The target was the FKBP-type PPIase domain of trigger factor from Rhodopseudomonas palustris.

Target sequence: GDRVTVSFKGTIDGVAFDGGTGEDIPVVIGSASFIPGFEDQLVGIAVGETRTIKVTFPANYASETLAGKPAEFETTATKLEAPQET

Starting minibinder sequence: MDVEELERLLREIMRRAGKKHTNIKFPLYVSVHNVARKVRKGGPSAKSVRRNVRVLREAIKVAPPEIRELAYEMLRMLEKELKVAEARELNQ

Computed backbone of the complex, before any changes:
């Protein structure tokens, strides 16, 4: 899948939380490296575009304070890389 | 800090996890990339490293055994970086 480099700030009910902020983080769409639903919402994003990505943390998330909580990630794409065809 | 080694450990964790364990992959992925980025830019603040150490410790508590040992290696590396950052700030 496409590789998108993003910066994001995650909030729950408007409050930022530890582990929810990233700067220039590479994401391969379809890799399942991010919270379910996050990568799907990056499809079609343009460099410089900001989206509010809405996800719910898995019930088995490592942080008990975040598990099961709906969160919003204000996400900006800083770079796009498509897979090369050969 | 050896950022390339930290990133290598992350890649191996992601490989072992495959499509599973998103509950630990996400916090580890974000923590490692945030720290690596700041080390390359001249070193993270002690506060920043301390935050990432807490995130990593939480992930380790629920990590499966095959990932946990690599995550402990990462934690050891971050704890060393924390001491470096703390010393740097005391000398300012």
């Amino acid at each position: 899948g496409d590789r998108v480099t993003v910066s994001f700030k995650g909030t729950i009910d408007g409050v930022a939380f530890d582990g929810g902020t990233g700067e220039d983080i590479p994401v391969v769409i379809g890799s399942a490296s991010f919270i379910p639903g996050f990568e799907d919402q990056l499809v079609g994003i343009a460099v410089g575009e900001t989206r509010t990505i809405k996800v719910t943390f898995p019930a088995n998330y490592a942080s008990e304070t975040l598990a099961g909580k709906p969160a919003e990630f204000e996400t900006t794409a800083t770079k796009l890389e498509a897979p090369q065809e050969t | 800090m050896d950022v390339e080694e930290l990133e290598r450990l992350l890649r191996e964790i992601m490989r072992r996890a495959g499509k599973k364990h998103t509950n630990i992959k996400f916090p580890l992925y974000v923590s490692v990339h945030n720290v690596a980025r700041k080390v390359r830019k001249g070193g993270p603040s002690a506060k920043s490293v301390r935050r990432n150490v807490r995130v990593l410790r939480e992930a380790i508590k629920v990590a499966p055994p095959e990932i946990r040992e690599l995550a402990y290696e990462m934690l050891r590396m971050l704890e060393k970086e924390l001491k470096v950052a703390e010393a740097r700030e005391l000398n300012q």

All structures and binding effects described here were predicted by computation, and none was measured.

## Round 1: His33 and Ala71

The starting binder received tyrosine in place of His33, which lay against target Ile25 and Pro26 from helix 2, and glycine in place of Ala71, a helix 4 residue with no lasting target contact. The variant was predicted to bind far more tightly and became the template for further mutation. Tyr33 kept the same partners, and binder Phe26 gained a backbone hydrogen bond with target Ser33. The larger ring probably covered the nonpolar patch better, although Gly71 may also have contributed.

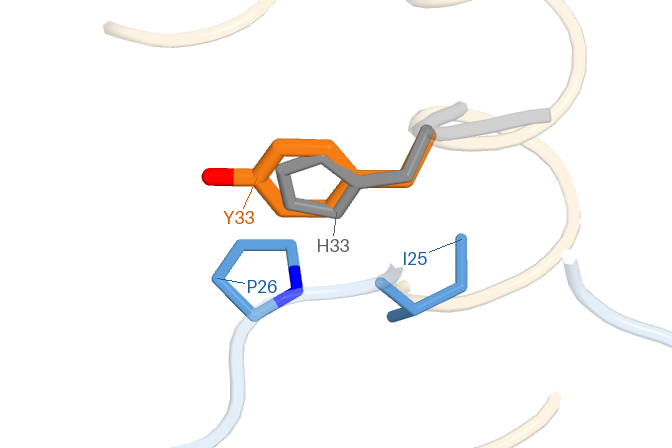
Tyrosine (orange) in place of His33 (gray), beside target Ile25 and Pro26 (blue). Each close-up shows one of several predicted models, with close polar atoms joined by dashes; some don't hold up in repeat predictions, and the text doesn't count them.

## Round 2: Gly18 and Arg37

Proline went in place of Gly18, a loop residue grazing target Ser31, and tyrosine in place of Arg37 on helix 2, which held target Glu23 through a salt bridge and a hydrogen bond to its backbone. This was a much poorer predicted binder. Pro18 made no stable contact, Tyr37 rested on target Asp24, and binder Lys19 and Lys25 lost hydrogen bonds to the target backbone. Either a stiffened loop or the lost polar contacts could have been responsible.

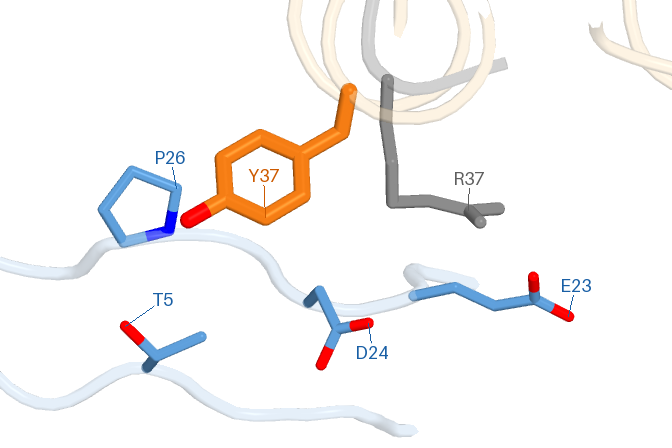
Tyrosine in place of Arg37, near target Glu23, Asp24 and Pro26.

## Round 3: Thr22 and Arg51

The mutations were phenylalanine in place of Thr22, a loop residue touching target Pro36, and lysine in place of Arg51, which met target Asp18 from helix 3. The design was predicted to bind worse. Both contacts survived and Phe22 also reached target Ala32, but binder Lys25 and Phe26 lost contacts with target Ser33. The bulky ring may have displaced its neighbours.

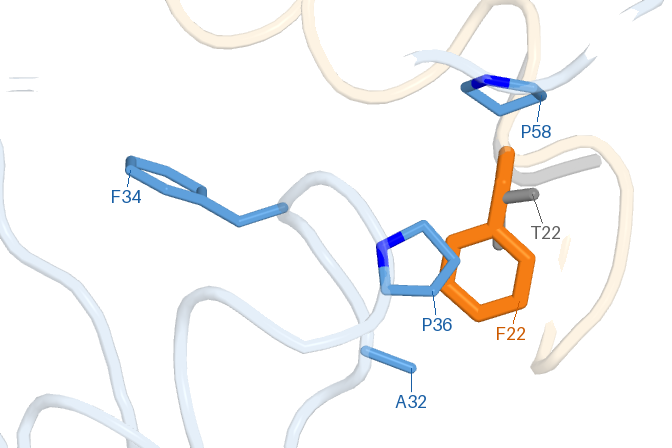
Phenylalanine in place of Thr22, with target Ala32 and Pro36.

## Round 4: Phe26 and Arg51

Aspartate in place of Phe26 accompanied lysine in place of Arg51, the neighbour of target Asp18. Phe26, on helix 2, had nestled among target Phe8, Phe34, Ile35 and Phe73. The variant was predicted to bind far more weakly, and no reliable bound arrangement emerged. Putting a charge into that hydrophobic pocket was the likeliest cause, though the mutation was not tested alone.

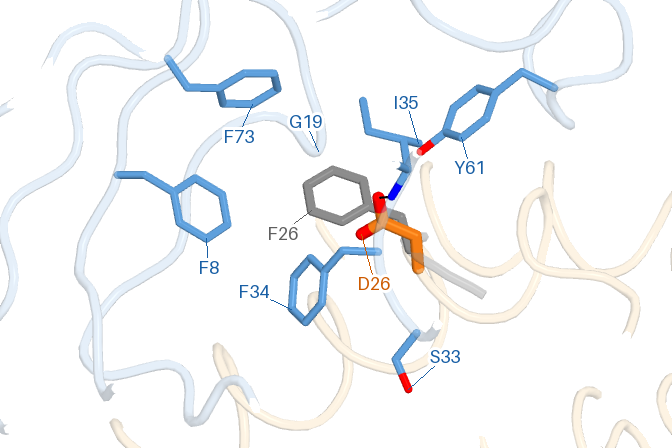
Aspartate in place of Phe26, with target Phe8, Phe34, Ile35 and Phe73.

## Round 5: Lys19 and Val62

This round put serine in place of Lys19, a loop residue hydrogen-bonded to the backbone of target Gly30, and phenylalanine in place of Val62, which touched target Ala62 from helix 3. A poorer predicted binder resulted. Ser19 lost the bond, presumably being too short. Phe62 still met target Ala62, but binder Phe26 lost contact with target Phe73, suggesting a shifted fit.

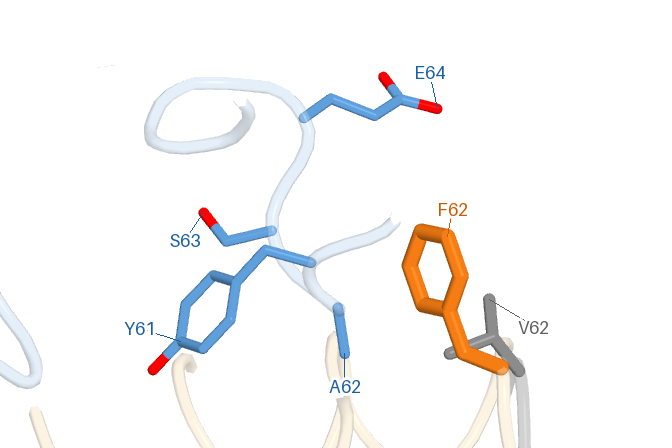
Phenylalanine in place of Val62, beside target Tyr61, Ala62, Ser63 and Glu64.

## Round 6: Pro27 and Asn34

Helix 2 took phenylalanine in place of Pro27, which rested on target Tyr61, and tryptophan in place of Asn34, which hydrogen-bonded to the backbone of target Thr21. The design was predicted to bind much worse and could not be placed on the target with confidence. One or both rings may have been too large to fit.

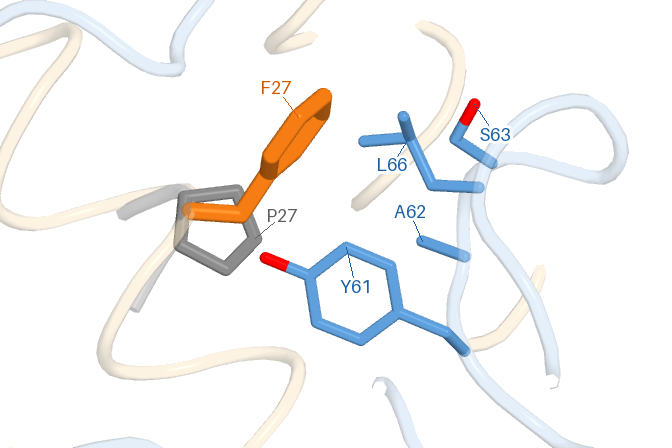
Phenylalanine in place of Pro27, with target Tyr61, Ala62 and Leu66.

## Round 7: Lys19 and Tyr29

Arginine in place of Lys19, the partner of target Gly30, was combined with methionine in place of Tyr29. That helix 2 tyrosine had touched target Ile25, Pro26, Ser33 and Phe34 and hydrogen-bonded to the Pro26 backbone. Predicted to bind more tightly, this design became the template. Arg19 kept the Gly30 bond and added contact with target Ala32, while Met29 retained only target Ser33 and Phe34. Binder Met14, Thr22 and Val30 found new contacts. Arginine's reach or methionine's flexibility may have helped the surfaces settle together.

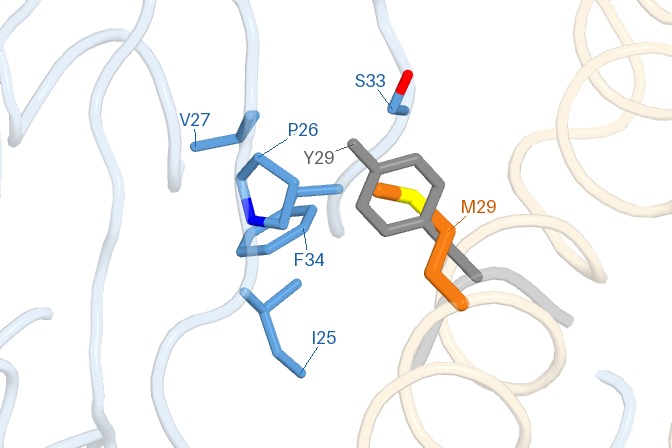
Methionine in place of Tyr29, among target Ile25, Pro26, Ser33 and Phe34.

## Round 8: Arg37 and Arg51

Methionine went in place of Arg37, which formed a salt bridge with target Glu23, and leucine in place of Arg51, beside target Asp18. The variant was predicted to bind more weakly. Met37 only skimmed the target and Leu51 stayed against Asp18, while binder Lys38 and Lys41 gained salt bridges with target Glu23 and Asp24. Nonpolar side chains probably suited these acidic surroundings poorly.

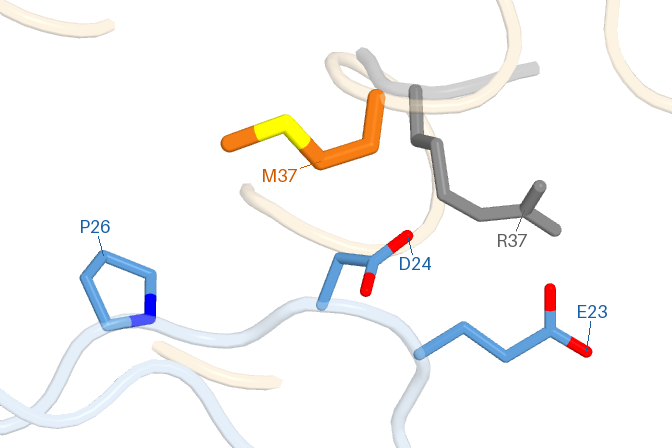
Methionine in place of Arg37, near target Glu23, Asp24 and Pro26.

## Round 9: Phe26 and Tyr33

The binder received methionine in place of Phe26, in the hydrophobic pocket, and tryptophan in place of Tyr33, over target Ile25 and Pro26. It was a far poorer predicted binder. Both new residues kept their predecessors' partners, so those contacts did not explain the drop. Binder Met14 and Val30 lost some packing, perhaps reflecting a poorer match in shape.

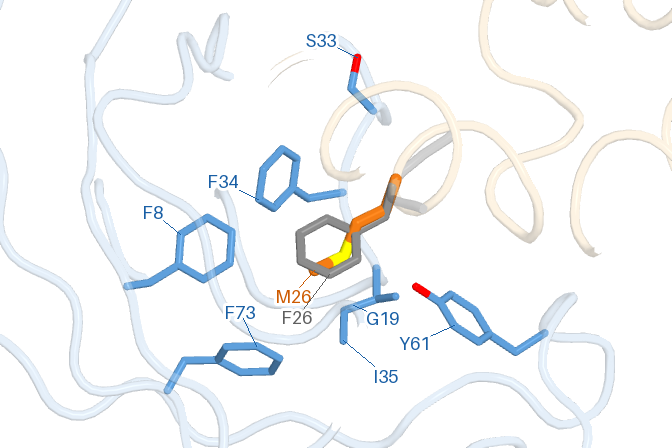
Methionine in place of Phe26, among target Phe8, Phe34, Ile35 and Phe73.

## Round 10: Phe26 and Arg37

Tyrosine was tried both in place of Phe26, in the pocket, and in place of Arg37, the charged partner of target Glu23. The result was predicted to bind worse. Tyr26 hydrogen-bonded to the backbone of target Gly19 and touched target Tyr61 but no longer Phe73. Tyr37 lay against target Glu23 and Asp24. Burying a hydroxyl, or giving up arginine's charge, may have cost more than the new contacts returned.

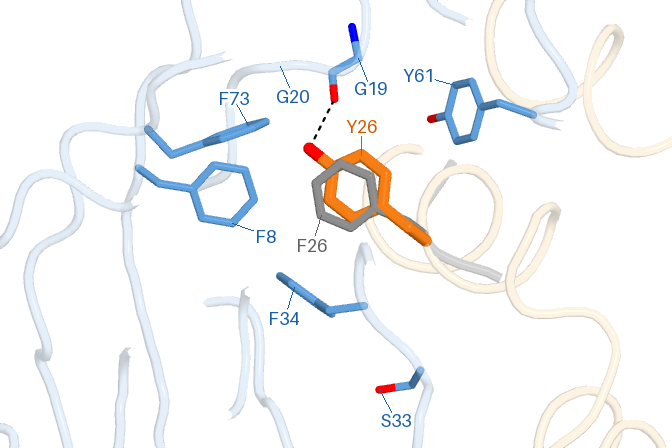
Tyrosine in place of Phe26, with target Phe8, Gly19, Tyr61 and Phe73.

## Round 11: Met29 and Tyr33

Two starting residues returned: tyrosine in place of Met29, which touched target Ser33 and Phe34, and histidine in place of Tyr33, which covered target Ile25 and Pro26. This design was predicted to bind much more weakly. Tyr29 regained its bond to target Pro26 and His33 kept the same partners, but binder Phe26 lost its backbone bond with target Ser33. Since Arg19 and Gly71 remained in the binder, the result showed that position 29, position 33 or both mattered in their own right.

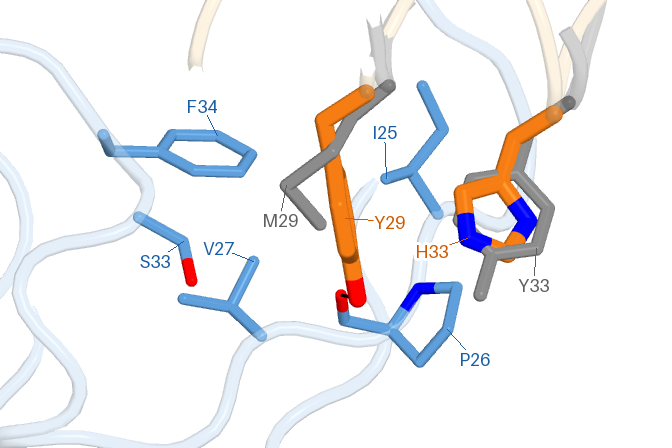
Tyrosine in place of Met29 and histidine in place of Tyr33, with target Ile25, Pro26, Ser33 and Phe34.

## Round 12: Arg37

The only mutation was asparagine in place of Arg37, which was salt-bridged to target Glu23. The variant was predicted to bind better and was adopted as the template. Asn37 hydrogen-bonded to the backbone of target Glu23 and Asp24, while binder Lys38 and Lys41 paired with their acidic side chains. The same salt bridges had appeared in round 8 without a net gain, suggesting that the short amide's hold on the target strand was important.

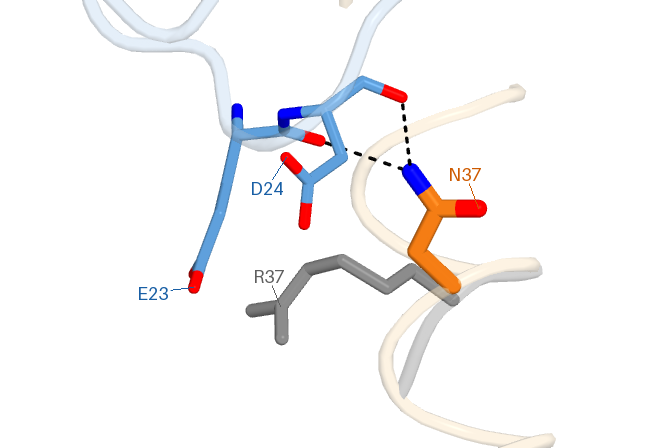
Asparagine in place of Arg37, beside target Glu23 and Asp24.

## Round 13: Lys25 and Asn37

Glutamate went in place of Lys25, a helix 2 residue that bonded to the backbone of target Ala32 and touched Ser33. With it came serine in place of Asn37, the partner of target Glu23 and Asp24. The design was predicted to bind far worse. Both new residues made only glancing contact, and binder Arg19 and Phe26 lost their hydrogen bonds to the target. Glutamate could not replace lysine as a hydrogen-bond donor, and serine was probably too short.

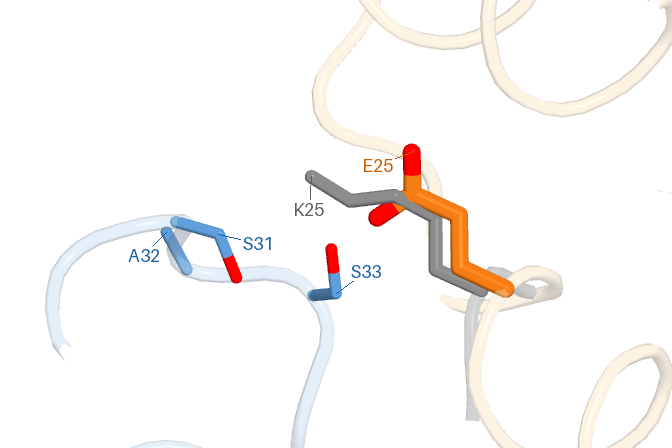
Glutamate in place of Lys25, near target Ser31, Ala32 and Ser33.

## Round 14: Tyr33

Methionine was put in place of Tyr33, whose ring spanned target Ile25 and Pro26. This made a poorer predicted binder. Met33 reached only Pro26, and binder Met29 traded target Phe34 for Ile25. Taken with the histidine and tryptophan variants, this suggested that the patch favored a ring of tyrosine's size and shape.

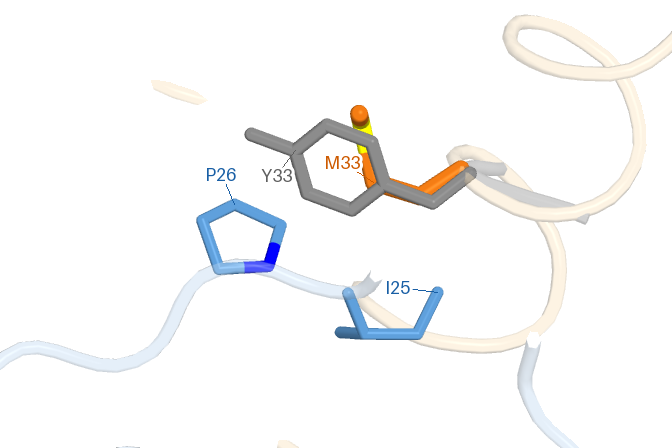
Methionine in place of Tyr33, beside target Ile25 and Pro26.

## Round 15: Asn37

Next came lysine in place of Asn37, which bonded to the backbone of target Glu23 and Asp24. The variant was predicted to bind far more weakly. Lys37 touched Glu23 and formed a salt bridge with Asp24, but the backbone bonds vanished, as did the salt bridges of binder Lys38 and Lys41. Like arginine before it, lysine appeared to compete with its neighbours for the same acids.

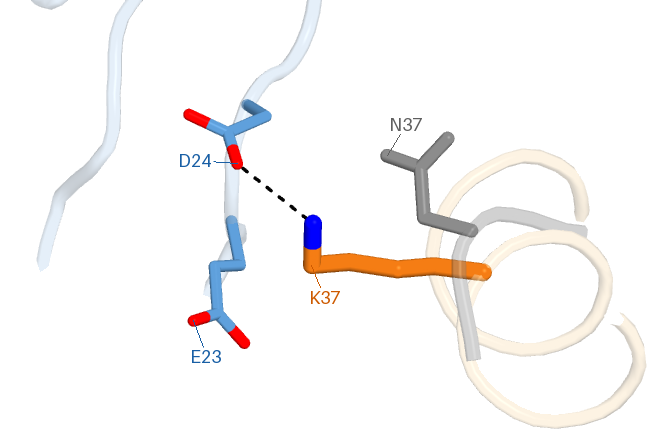
Lysine in place of Asn37, beside target Glu23 and Asp24.

## Round 16: Phe26 and Val30

Isoleucine in place of Phe26, the pocket residue, was paired with tyrosine in place of Val30, which touched target Phe8, Gly19 and Ile25 one helical turn away. The outcome was a much poorer predicted binder with no dependable bound structure. Branched isoleucine may have underfilled the pocket, or tyrosine may have crowded its rim.

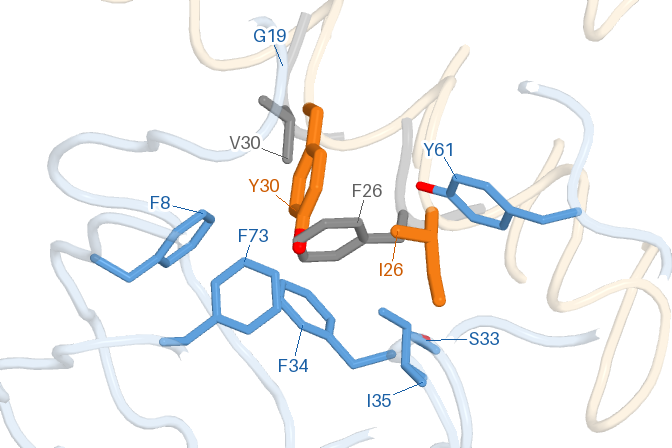
Isoleucine in place of Phe26 and tyrosine in place of Val30, with target Phe8, Gly19, Phe34 and Phe73.

## Round 17: Ile24 and Arg54

Alanine went in place of Ile24, a loop residue brushing target Ala62, and lysine in place of Arg54, which formed a salt bridge from helix 3 to target Asp18. The design was predicted to bind much worse. Neither new residue kept a stable contact, and binder Asn23 and Phe26 lost backbone bonds with target Ala62 and Ser33. Lysine may have lacked arginine's reach, or alanine may have left the loop less supported.

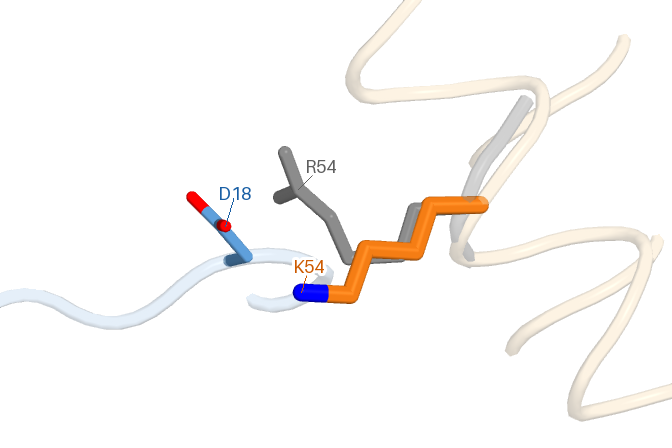
Lysine in place of Arg54, near target Asp18.

## Round 18: Lys25

This round tested leucine in place of Lys25, which bonded to the backbone of target Ala32 and leaned on Ser33. The variant was predicted to bind much more weakly. Leu25 still touched target Ser33, though binder Met14 no longer did, and the hydrogen bond was gone. As with glutamate, the missing side-chain donor was the probable cause.

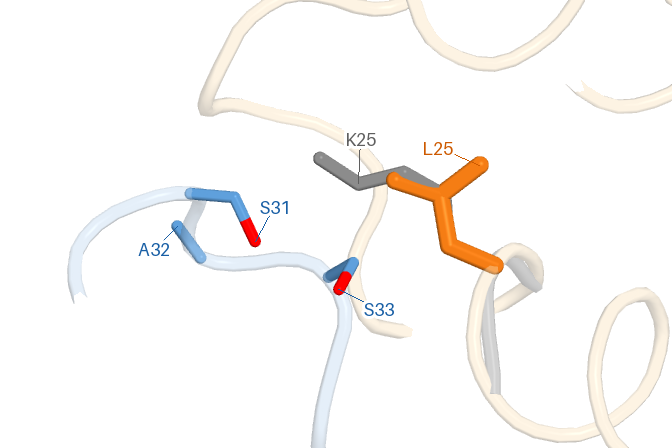
Leucine in place of Lys25, near target Ser31, Ala32 and Ser33.

## Round 19: Thr22 and Asn34

The binder took leucine in place of Thr22, which touched target Ala32, and histidine in place of Asn34, which bonded to the backbone of target Thr21 and Glu23. It was a far poorer predicted binder. Leu22 spread across target Ser33 through Pro36 and reached Pro58, but His34 held no steady contact, and binder Asn23 and Phe26 lost backbone bonds. The added nonpolar packing apparently could not make up for the lost hydrogen bonds.

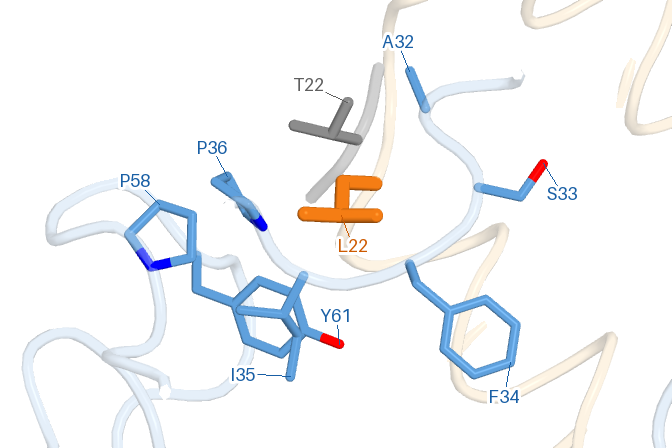
Leucine in place of Thr22, among target Ala32, Ser33, Phe34, Ile35, Pro36 and Pro58.

## The final design

The best design came from round 12 and was predicted to bind far more tightly than the starting binder, with a confidently modelled interface. It carried arginine in place of Lys19, methionine in place of Tyr29, tyrosine in place of His33, asparagine in place of Arg37 and glycine in place of Ala71.

Final sequence: MDVEELERLLREIMRRAGRKHTNIKFPLMVSVYNVANKVRKGGPSAKSVRRNVRVLREAIKVAPPEIRELGYEMLRMLEKELKVAEARELNQ

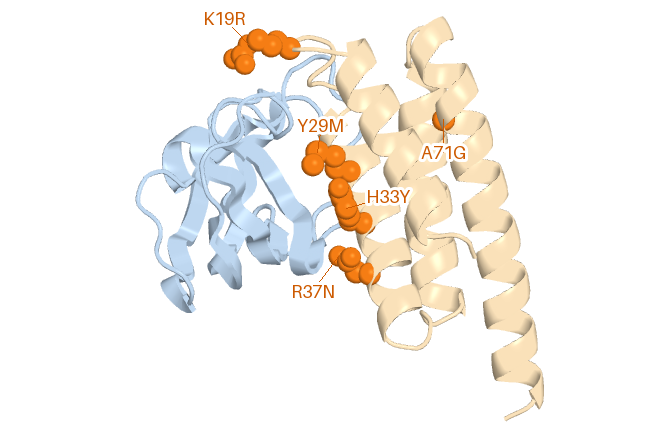
The final complex, with the target in pale blue, the binder in pale orange and the side chains that differ from the start as orange spheres.

## What the predictions favored

Binder helix 2 carried most of the interface. The predictions favored phenylalanine at position 26, in the pocket of target Phe8, Phe34, Ile35 and Phe73, and tyrosine at 33, over target Ile25 and Pro26. Compact Pro27 and Val30 and flexible Met29 completed the binder's nonpolar face, although these and Phe26 were only changed alongside other residues.

Around that core, the favored side chains donated hydrogen bonds to the target backbone: binder Arg19 to Gly30, Lys25 to Ala32, Asn34 to Thr21 and Glu23, and Asn37 to Glu23 and Asp24. Single mutations gave the clearest support for Lys25 and Asn37. Positive charges at binder positions 38, 41 and 54 met target Glu23, Asp24 and Asp18, respectively.

The predictions argued against losing the donor at binder position 25, swapping the ring at 33 for methionine, or placing a long positive side chain at 37. Less directly, paired mutations argued against replacing Phe26 or Arg54 and against adding bulk at 22, 27, 30 or 34. Extra packing or a new salt bridge generally did not help predicted binding when it came at the expense of these hydrogen bonds to the target backbone.